Minibinder design against an SDR family oxidoreductase

The target is a partial SDR family oxidoreductase from Mesorhizobium sp. J8.

Target sequence: MLVGRDRVRGQKVLQSVQKHDCQAELMLGDVADSAFADQVIESTVKRFGKVSVLVNGAGIIRRGNAVETSDGEWRQTFEANVSGVFYFSRAAVRAMRTSGGGSIVNIASNVGLVGCPGLVAYCASKGAVVSLTQAMALDHAKEHISINAVCPGAVDTPMLVSAHRTPVTAAGVLQRNIDSNPQGRVATPKEIASLTVFLASDDARHITGVAVPIDGGFTAG

Starting minibinder: SEDLEQLEGNFELFRELVEEAYEKNKGTDYAIIIVGGAPVIVKNENGEPELRVYAPAIDRKAKDLTLEKLEELVDKAYEIVKKELEENE

Modelled complex:
Amino acid sequence: MLVGRDRVRGQKVLQSVQKHDCQAELMLGDVADSAFADQVIESTVKRFGKVSVLVNGAGIIRRGNAVETSDGEWRQTFEANVSGVFYFSRAAVRAMRTSGGGSIVNIASNVGLVGCPGLVAYCASKGAVVSLTQAMALDHAKEHISINAVCPGAVDTPMLVSAHRTPVTAAGVLQRNIDSNPQGRVATPKEIASLTVFLASDDARHITGVAVPIDGGFTAG
Amino acid sequence: SEDLEQLEGNFELFRELVEEAYEKNKGTDYAIIIVGGAPVIVKNENGEPELRVYAPAIDRKAKDLTLEKLEELVDKAYEIVKKELEENE
Repeated sequence: MLVGRDRVRGQKVLQSVQKHDCQAELMLGDVADSAFADQVIESTVKRFGKVSVLVNGAGIIRRGNAVETSDGEWRQTFEANVSGVFYFSRAAVRAMRTSGGGSIVNIASNVGLVGCPGLVAYCASKGAVVSLTQAMALDHAKEHISINAVCPGAVDTPMLVSAHRTPVTAAGVLQRNIDSNPQGRVATPKEIASLTVFLASDDARHITGVAVPIDGGFTAG
Repeated sequence: SEDLEQLEGNFELFRELVEEAYEKNKGTDYAIIIVGGAPVIVKNENGEPELRVYAPAIDRKAKDLTLEKLEELVDKAYEIVKKELEENE
């Protein structure tokens, strides 16, 4: 099911077209809009009776040091990476607390744990995600809600080469990340997904408030 | 564009999250929300540019859900978001 909030294009028409007997639904909208986050949780509860798991995997990167980072880039980064995570997490807790608990997993970054030159807005935003993960985990532990962060390093996707301020090649960026990685490679998206789903599972129910690096040991030194 | 590269990267992760969640939770009654996607610029009610970040949601409760159907939904979401990104650039 595809659902969106493009008021000009009337994307609400798409909400019903892709429904299956399989009970999967796709909703499109702005993660930085708290009303959309509320709508997603509300629709999930109405259709399925509860929310068991929330994965906050959306995010953007705008590269630059402090004097290279515009007000717009700073605001966009925080709206997508921090406010979106908070809005969905808040709405999910409201549902989870009335249905016996649940699990939230936030995709942060290893540069939310340590700094990285040329990434001031991104680092700040991912540090905020780590901190809100910890705060929410403590607040909601007695409600049987676990809240954890996954902190990837470099991941082998087109995002790795995006938004650089100097001319780069994909091969050059990949090689630099390989060379700086103690395991000598970057993570795959599948490796990130595997850890995320484990942290969301019942097998991880006593794990809460952690920020788990998955970066080949980059942050261990 | 750089936003397109981020869209592609976000959807690569989103596909893997959907696949892994499906494989590890089939047979459960869990309702799972996966928020993924990329920022796009779209026009608001007044025709003004507005930054959006799209968030798909996936539920895994139904017994007839297949990985192929989930992948079709993810691919459809990608194409919609890509078109909106291209139209607003």

All structures and binding outcomes here are computed predictions, not experimental measurements.

Round 1. The starting binder, the first baseline, received A21→P and E50→V. A21, in its first helix, grazed target V197, while E50, in its second strand, had no lasting target contact. The pair underperformed in silico and was dropped. P21 packed against V197 and V50 against target D30, but the pose shifted, and the backbone hydrogen bond to target V31 passed from binder V53 to L51. Proline may have strained the helix, though neither mutation was tested alone.

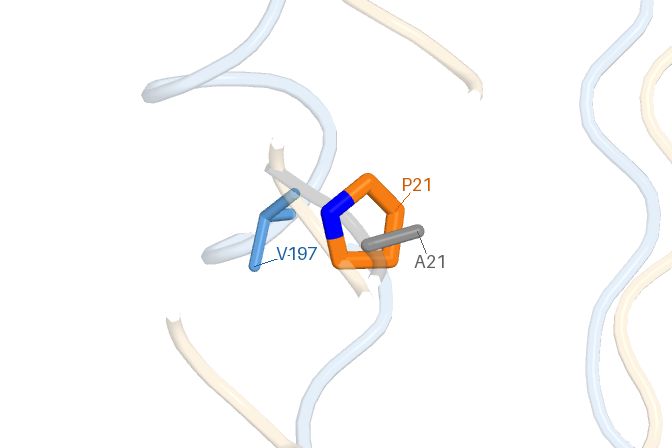
A21→P beside target V197, with the old side chain in gray, the new one in orange and target residues in blue. Dashes in these pictures mark polar contacts in a single prediction; only those that persist from model to model count as bonds in the text.

Round 2. E12→A changed a first-helix residue that rested on target T157, and E45→D a loop residue with no stable target contact. Predicted affinity was essentially unchanged, so the baseline stayed. A12 only brushed target T157 and P189, and D45 remained uninvolved, suggesting that neither glutamate contributed much.

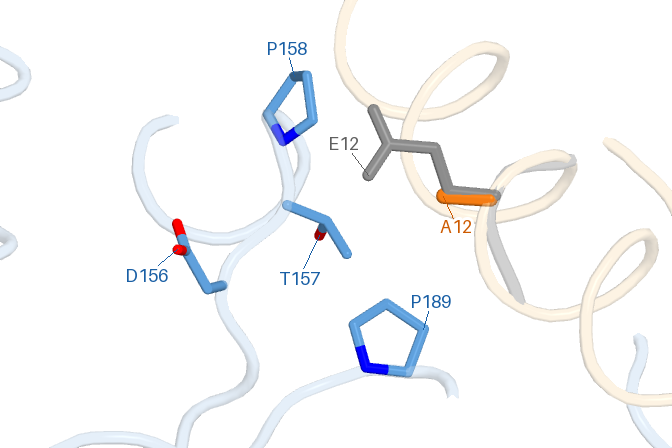
E12→A with target D156, T157, P158 and P189.

Round 3. R52→Q and A55→S both fell in the second strand, where R52 lay against target D30 and A55 against target V31. The variant came out level in the prediction and was not kept. Q52 still touched D30, while S55 made a backbone hydrogen bond with target G29, a bond that does not require serine's hydroxyl.

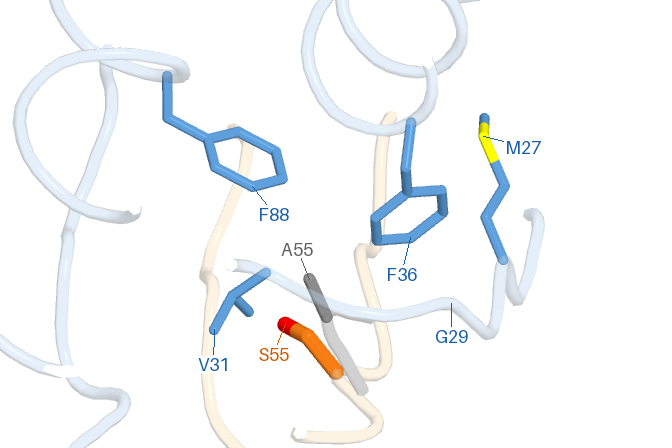
A55→S with target G29, V31 and F36.

Round 4. L70→Q and E84→K altered the second helix. L70 skimmed target A24, and E84 had no persistent partner on the target. The pair made no appreciable difference in silico and was set aside. Neither new residue held a target contact. Contacts appeared elsewhere, including a salt bridge from binder R52 to target D30, without a net predicted benefit.

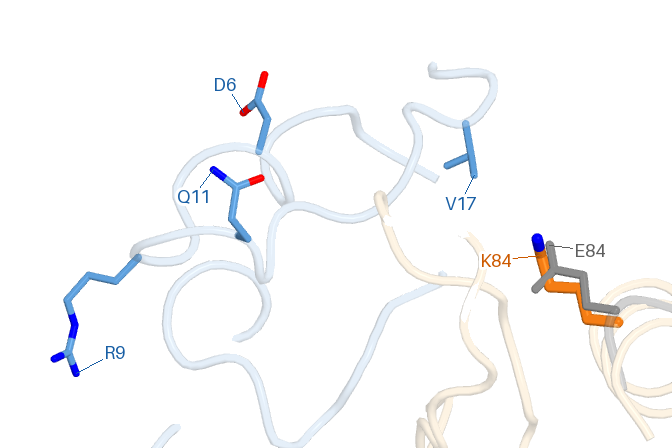
E84→K with target D6, R9, Q11 and V17.

Round 5. A21→T was tried alone, at the first-helix position that lightly touched target V197. Predicted binding held steady, and alanine was retained. T21 made the same glancing contact, so there seemed to be room for a slightly larger side chain but little to gain from it.

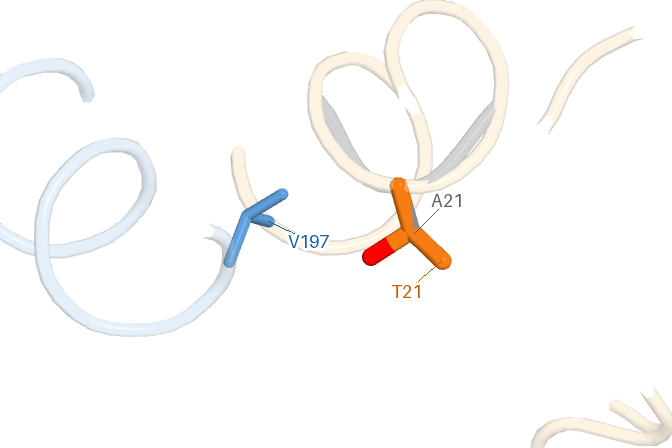
A21→T beside target V197.

Round 6. D59→F replaced a second-strand aspartate that packed against target F48. It outperformed the baseline in silico and was carried forward. F59 made only faint contact with target Q23 and A24. Removing a charge beside a nonpolar ring could have helped, but the modelled contacts did not explain the gain.

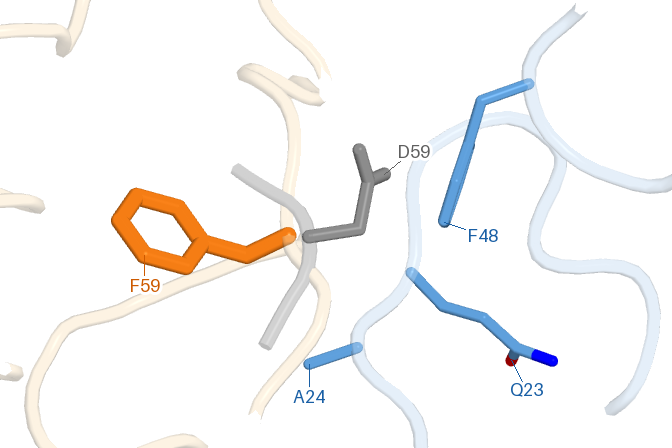
D59→F with target Q23, A24 and F48.

Round 7. L17→Y and A21→W placed large aromatics in the first helix. L17 had sat against target V55, A193 and T196, with A21 just reaching target V197. Predicted affinity was lower, and both mutations were discarded. Y17 added target I107 and I192 to the leucine's partners, and W21 packed against target V53, V197 and A200. However, binder K24 lost a salt bridge to target D203, and binder Y30 its packing on target D202. One or both rings may have been too bulky for the helix to sit comfortably.

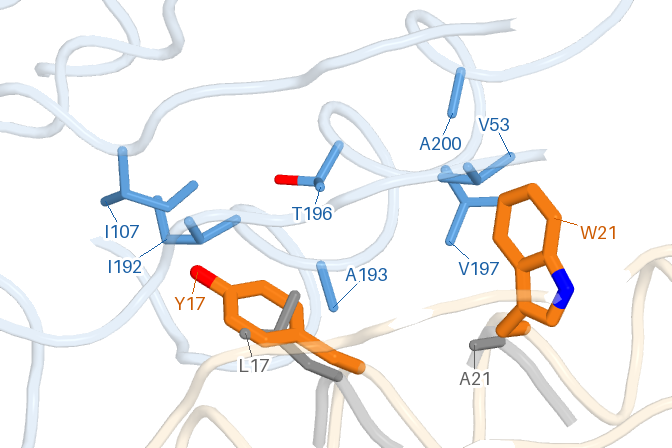
L17→Y and A21→W with target V53, I107, I192, A193, T196 and V197.

Round 8. E16→A and A21→R changed the same helix, where E16 lay along target P189 and K190 and A21 bordered target V197. This combination came out behind in the prediction, leaving the baseline in place. A16 kept P189 but no longer reached K190, and R21 leaned on V197. The cost could have come from the lost reach, from a long charged side chain against a nonpolar patch, or from both.

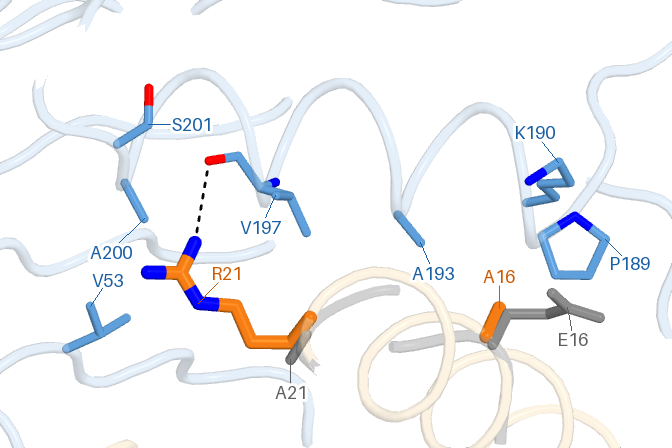
E16→A and A21→R with target P189, K190 and V197.

Round 9. Y54→R and P56→F were made in the second strand. Y54 packed on target L28, and P56 had only marginal contact with target E25, L26 and M27. The pair was predicted to improve binding by a large margin and became the baseline. R54 packed against target L28 and G29 and hydrogen-bonded to the G29 backbone, while F56 settled on L28. Binder I58 also gained contact with target L26. Proline lacks a backbone NH and fits poorly in strands, so replacing it plausibly helped this strand pair with the target's, although the round could not divide the credit between the mutations.

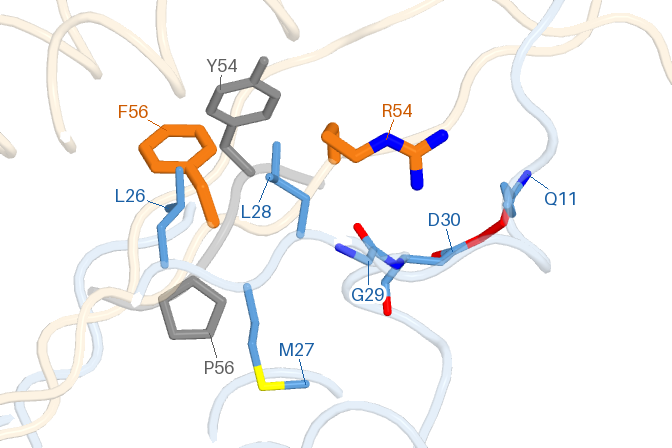
Y54→R and P56→F with target L26, M27, L28 and G29, the old binder laid onto the new pose.

Round 10. R54→E reversed the charge of the binder residue that lay on target L28 and G29 and bonded to the G29 backbone. It was predicted to impair binding, so arginine stayed. E54 still touched G29 but lost both the hydrogen bond and L28, and binder R52 lost its salt bridge to target D30. Glutamate cannot donate a hydrogen bond to a backbone carbonyl, and its charge may also have been unwelcome near D30.

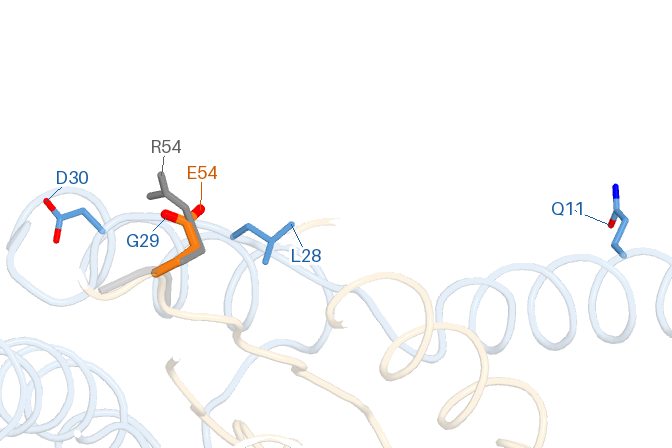
R54→E with target L28, G29 and D30.

Round 11. E87→Q neutralized a residue near the end of the second helix that had no regular contact with the target. The variant tied with the baseline in silico and was not adopted. Q87 was equally detached, as expected of a position outside the interface.

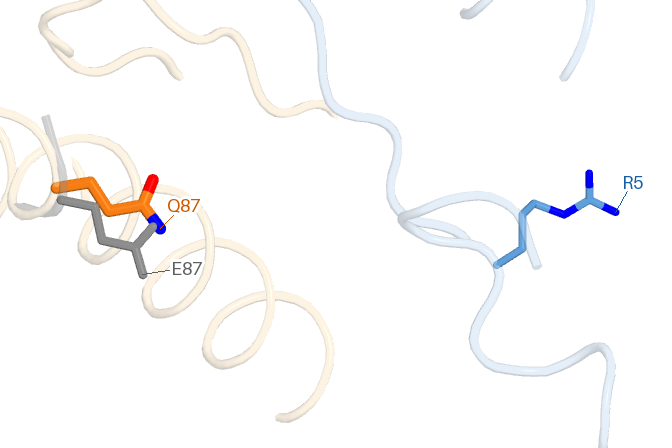
E87→Q with target R5.

Round 12. R54→L exchanged the arginine, which touched target L28 and hydrogen-bonded to target G29, for a nonpolar side chain. The mutant underperformed in silico and was dropped. L54 preserved the packing on L28 but lost G29 altogether. Since glutamate had also given up the hydrogen bond, the likeliest reading was that this position benefits from a long side chain able to donate one, and that hydrophobic contact is no substitute.

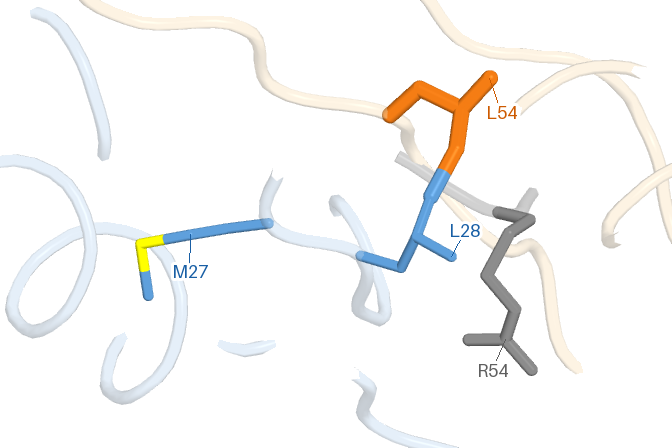
R54→L with target M27 and L28, the old binder laid onto the new pose.

Round 13. I33→V and L51→T shortened a side chain in each strand. I33 packed among target V40, I41, T44, V51 and L54 and paired through its backbone with target V53 and V55, while L51 touched target Q76. Predicted affinity hardly moved, and the baseline stood. V33 lost V40 and V51 but kept its other partners and the backbone bonds, and T51 still met Q76. Both replacements are branched residues that suit strands, which may explain the tolerance.

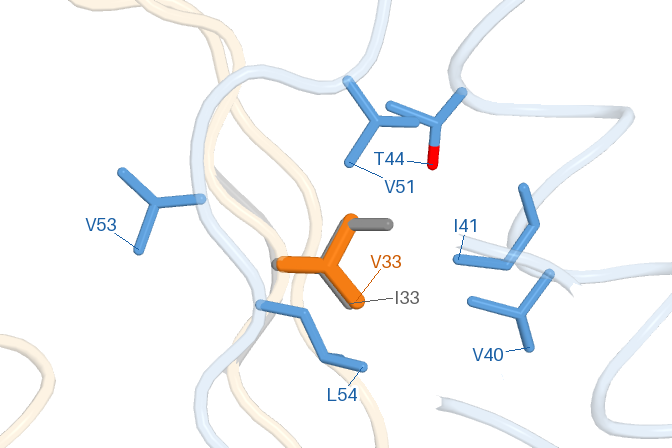
I33→V with target V40, I41, T44, V51 and L54.

Round 14. V53→K changed a second-strand valine that bonded to the backbone of target V31 and packed against target V31, I60 and A80. It came out behind in the prediction, and valine was retained. K53 kept those contacts and added a hydrogen bond to the backbone of target A58. Meanwhile, binder V35 lost its own backbone bond to A58, and binder R54 its bond to target G29. Fitting a long, charged side chain into this nonpolar site probably disturbed the neighbouring hydrogen bonds.

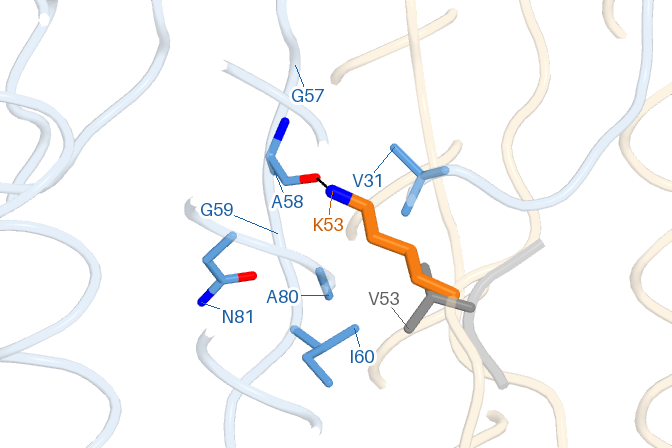
V53→K with target V31, A58, I60 and A80.

Round 15. F59→D restored the binder's original aspartate. By now F59 paired with the backbone of target E25 and packed against target E25, M27, S43, T44 and F48. The reversion was about neutral in silico, and phenylalanine stayed. D59 kept the backbone pairing and much of the packing, and added a hydrogen bond to target T44 and a salt bridge to target R47, though it sat near the like charge of E25. Polar contacts apparently made up for the ring, so the advantage seen in round 6 seemed to depend on the surrounding sequence.

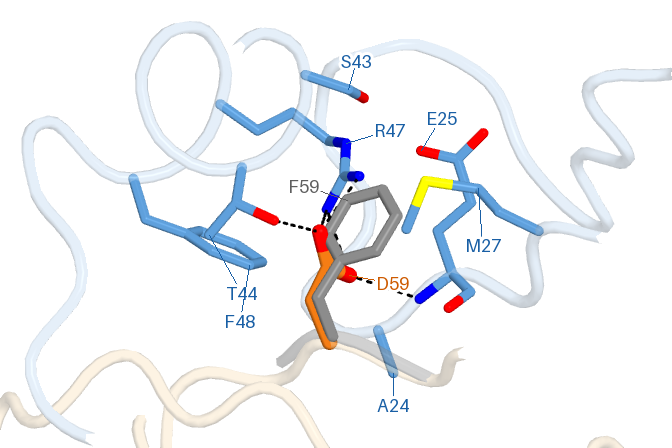
F59→D with target E25, M27, T44, R47 and F48.

Round 16. R60→F replaced an arginine at the end of the second strand that rested on target A24. Predicted affinity was higher, and the mutation joined the baseline. F60 packed on the same alanine. Around it, binder F59 gained contact with target R47, and the backbones of binder K63 and D29 gained hydrogen bonds to target Q23 and K50, respectively. A nonpolar ring likely suited A24 better than a charged group did, and may have steadied the end of the strand.

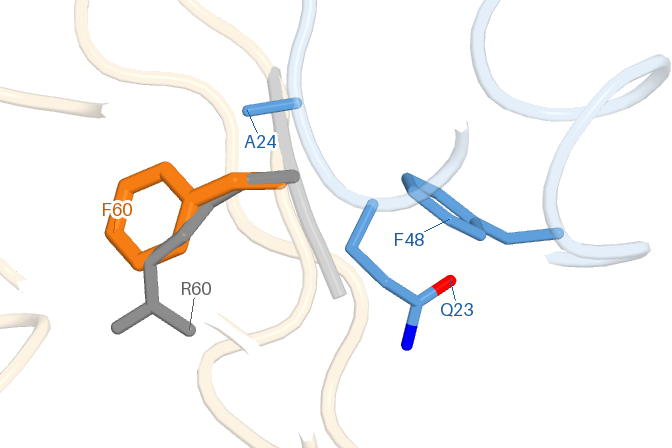
R60→F with target Q23, A24 and F48.

Round 17. F59→D was combined with L65→V. F59 bonded to the backbone of target E25 and lay against target E25, M27, S43, T44, R47 and F48, while L65, in the following loop, touched target Q23 and A24. The pair finished even with the baseline in the prediction and was not taken up. D59 again engaged T44 and R47 through polar contacts, and V65 kept only Q23. This supported the view that position 59 could now accept either chemistry.

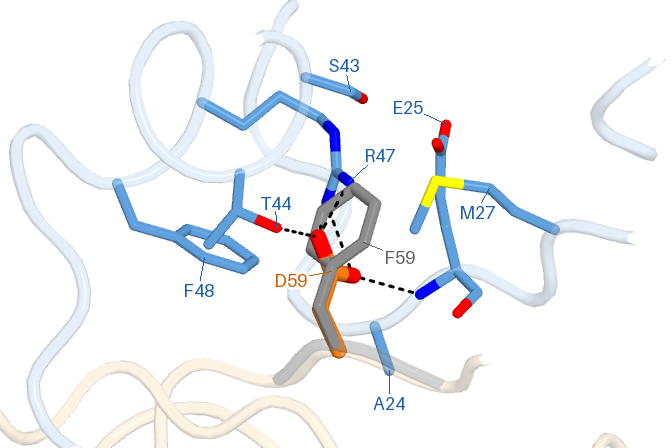
F59→D with target E25, T44, R47 and F48.

Round 18. E16→I put a nonpolar residue where the first helix met target P189 and K190. It was predicted neither to improve nor to impair binding, and glutamate stayed. I16 packed against both residues, suggesting that the negative charge was dispensable here when the side chain still reached them.

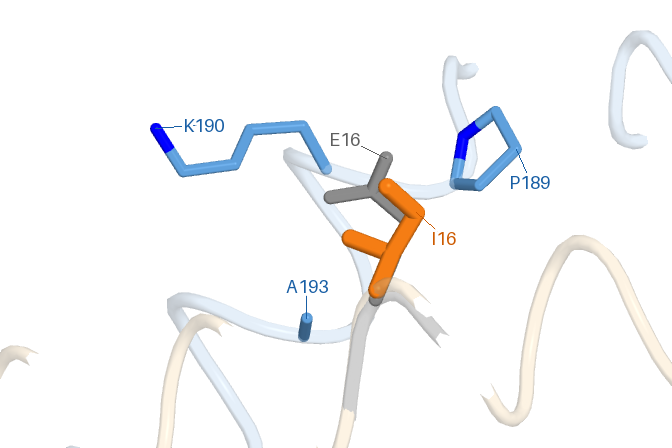
E16→I with target P189, K190 and A193.

The best design was the baseline from round 16, carrying Y54→R, P56→F, D59→F and R60→F, all in the second strand. It far outperformed the starting binder in silico, and its interface was predicted with confidence.

Final sequence: SEDLEQLEGNFELFRELVEEAYEKNKGTDYAIIIVGGAPVIVKNENGEPELRVRAFAIFFKAKDLTLEKLEELVDKAYEIVKKELEENE

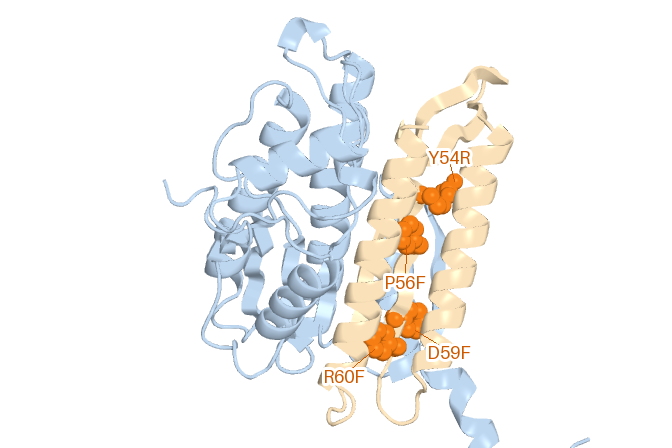
The final complex, with the target in pale blue, the binder in pale orange and side chains that differ from the start as orange spheres.

The predictions favored a binder that pairs its backbone with the target along two strands. Binder A31, I33 and V35 ran along target S52 to A58, while binder V53, A55, A57, F59 and K61 paired with target V31, G29, M27, E25 and Q23. Along that second strand, they favored a compact nonpolar residue at 53, arginine at 54 to bond with target G29, and phenylalanine at 60 against target A24. Phenylalanine at 56, on target L28, belonged to the largest gain but was never tested alone. Position 59 ultimately accepted phenylalanine or aspartate, and the nonpolar site around binder position 33 accepted isoleucine or valine.

In the first helix, binder L13, L17 and E20 covered the target surface from P189 to V197, with E20 forming a salt bridge to K190. The predictions supported keeping leucine at 17, alanine or threonine at 21, and glutamate or isoleucine at 16. They argued against lysine at 53 and glutamate or leucine at 54. Proline, tryptophan and arginine at 21, tyrosine at 17 and alanine at 16 are also suspect, although each appeared only in a double mutant. Added contacts did not guarantee higher predicted affinity, particularly when existing hydrogen bonds or salt bridges were lost in exchange.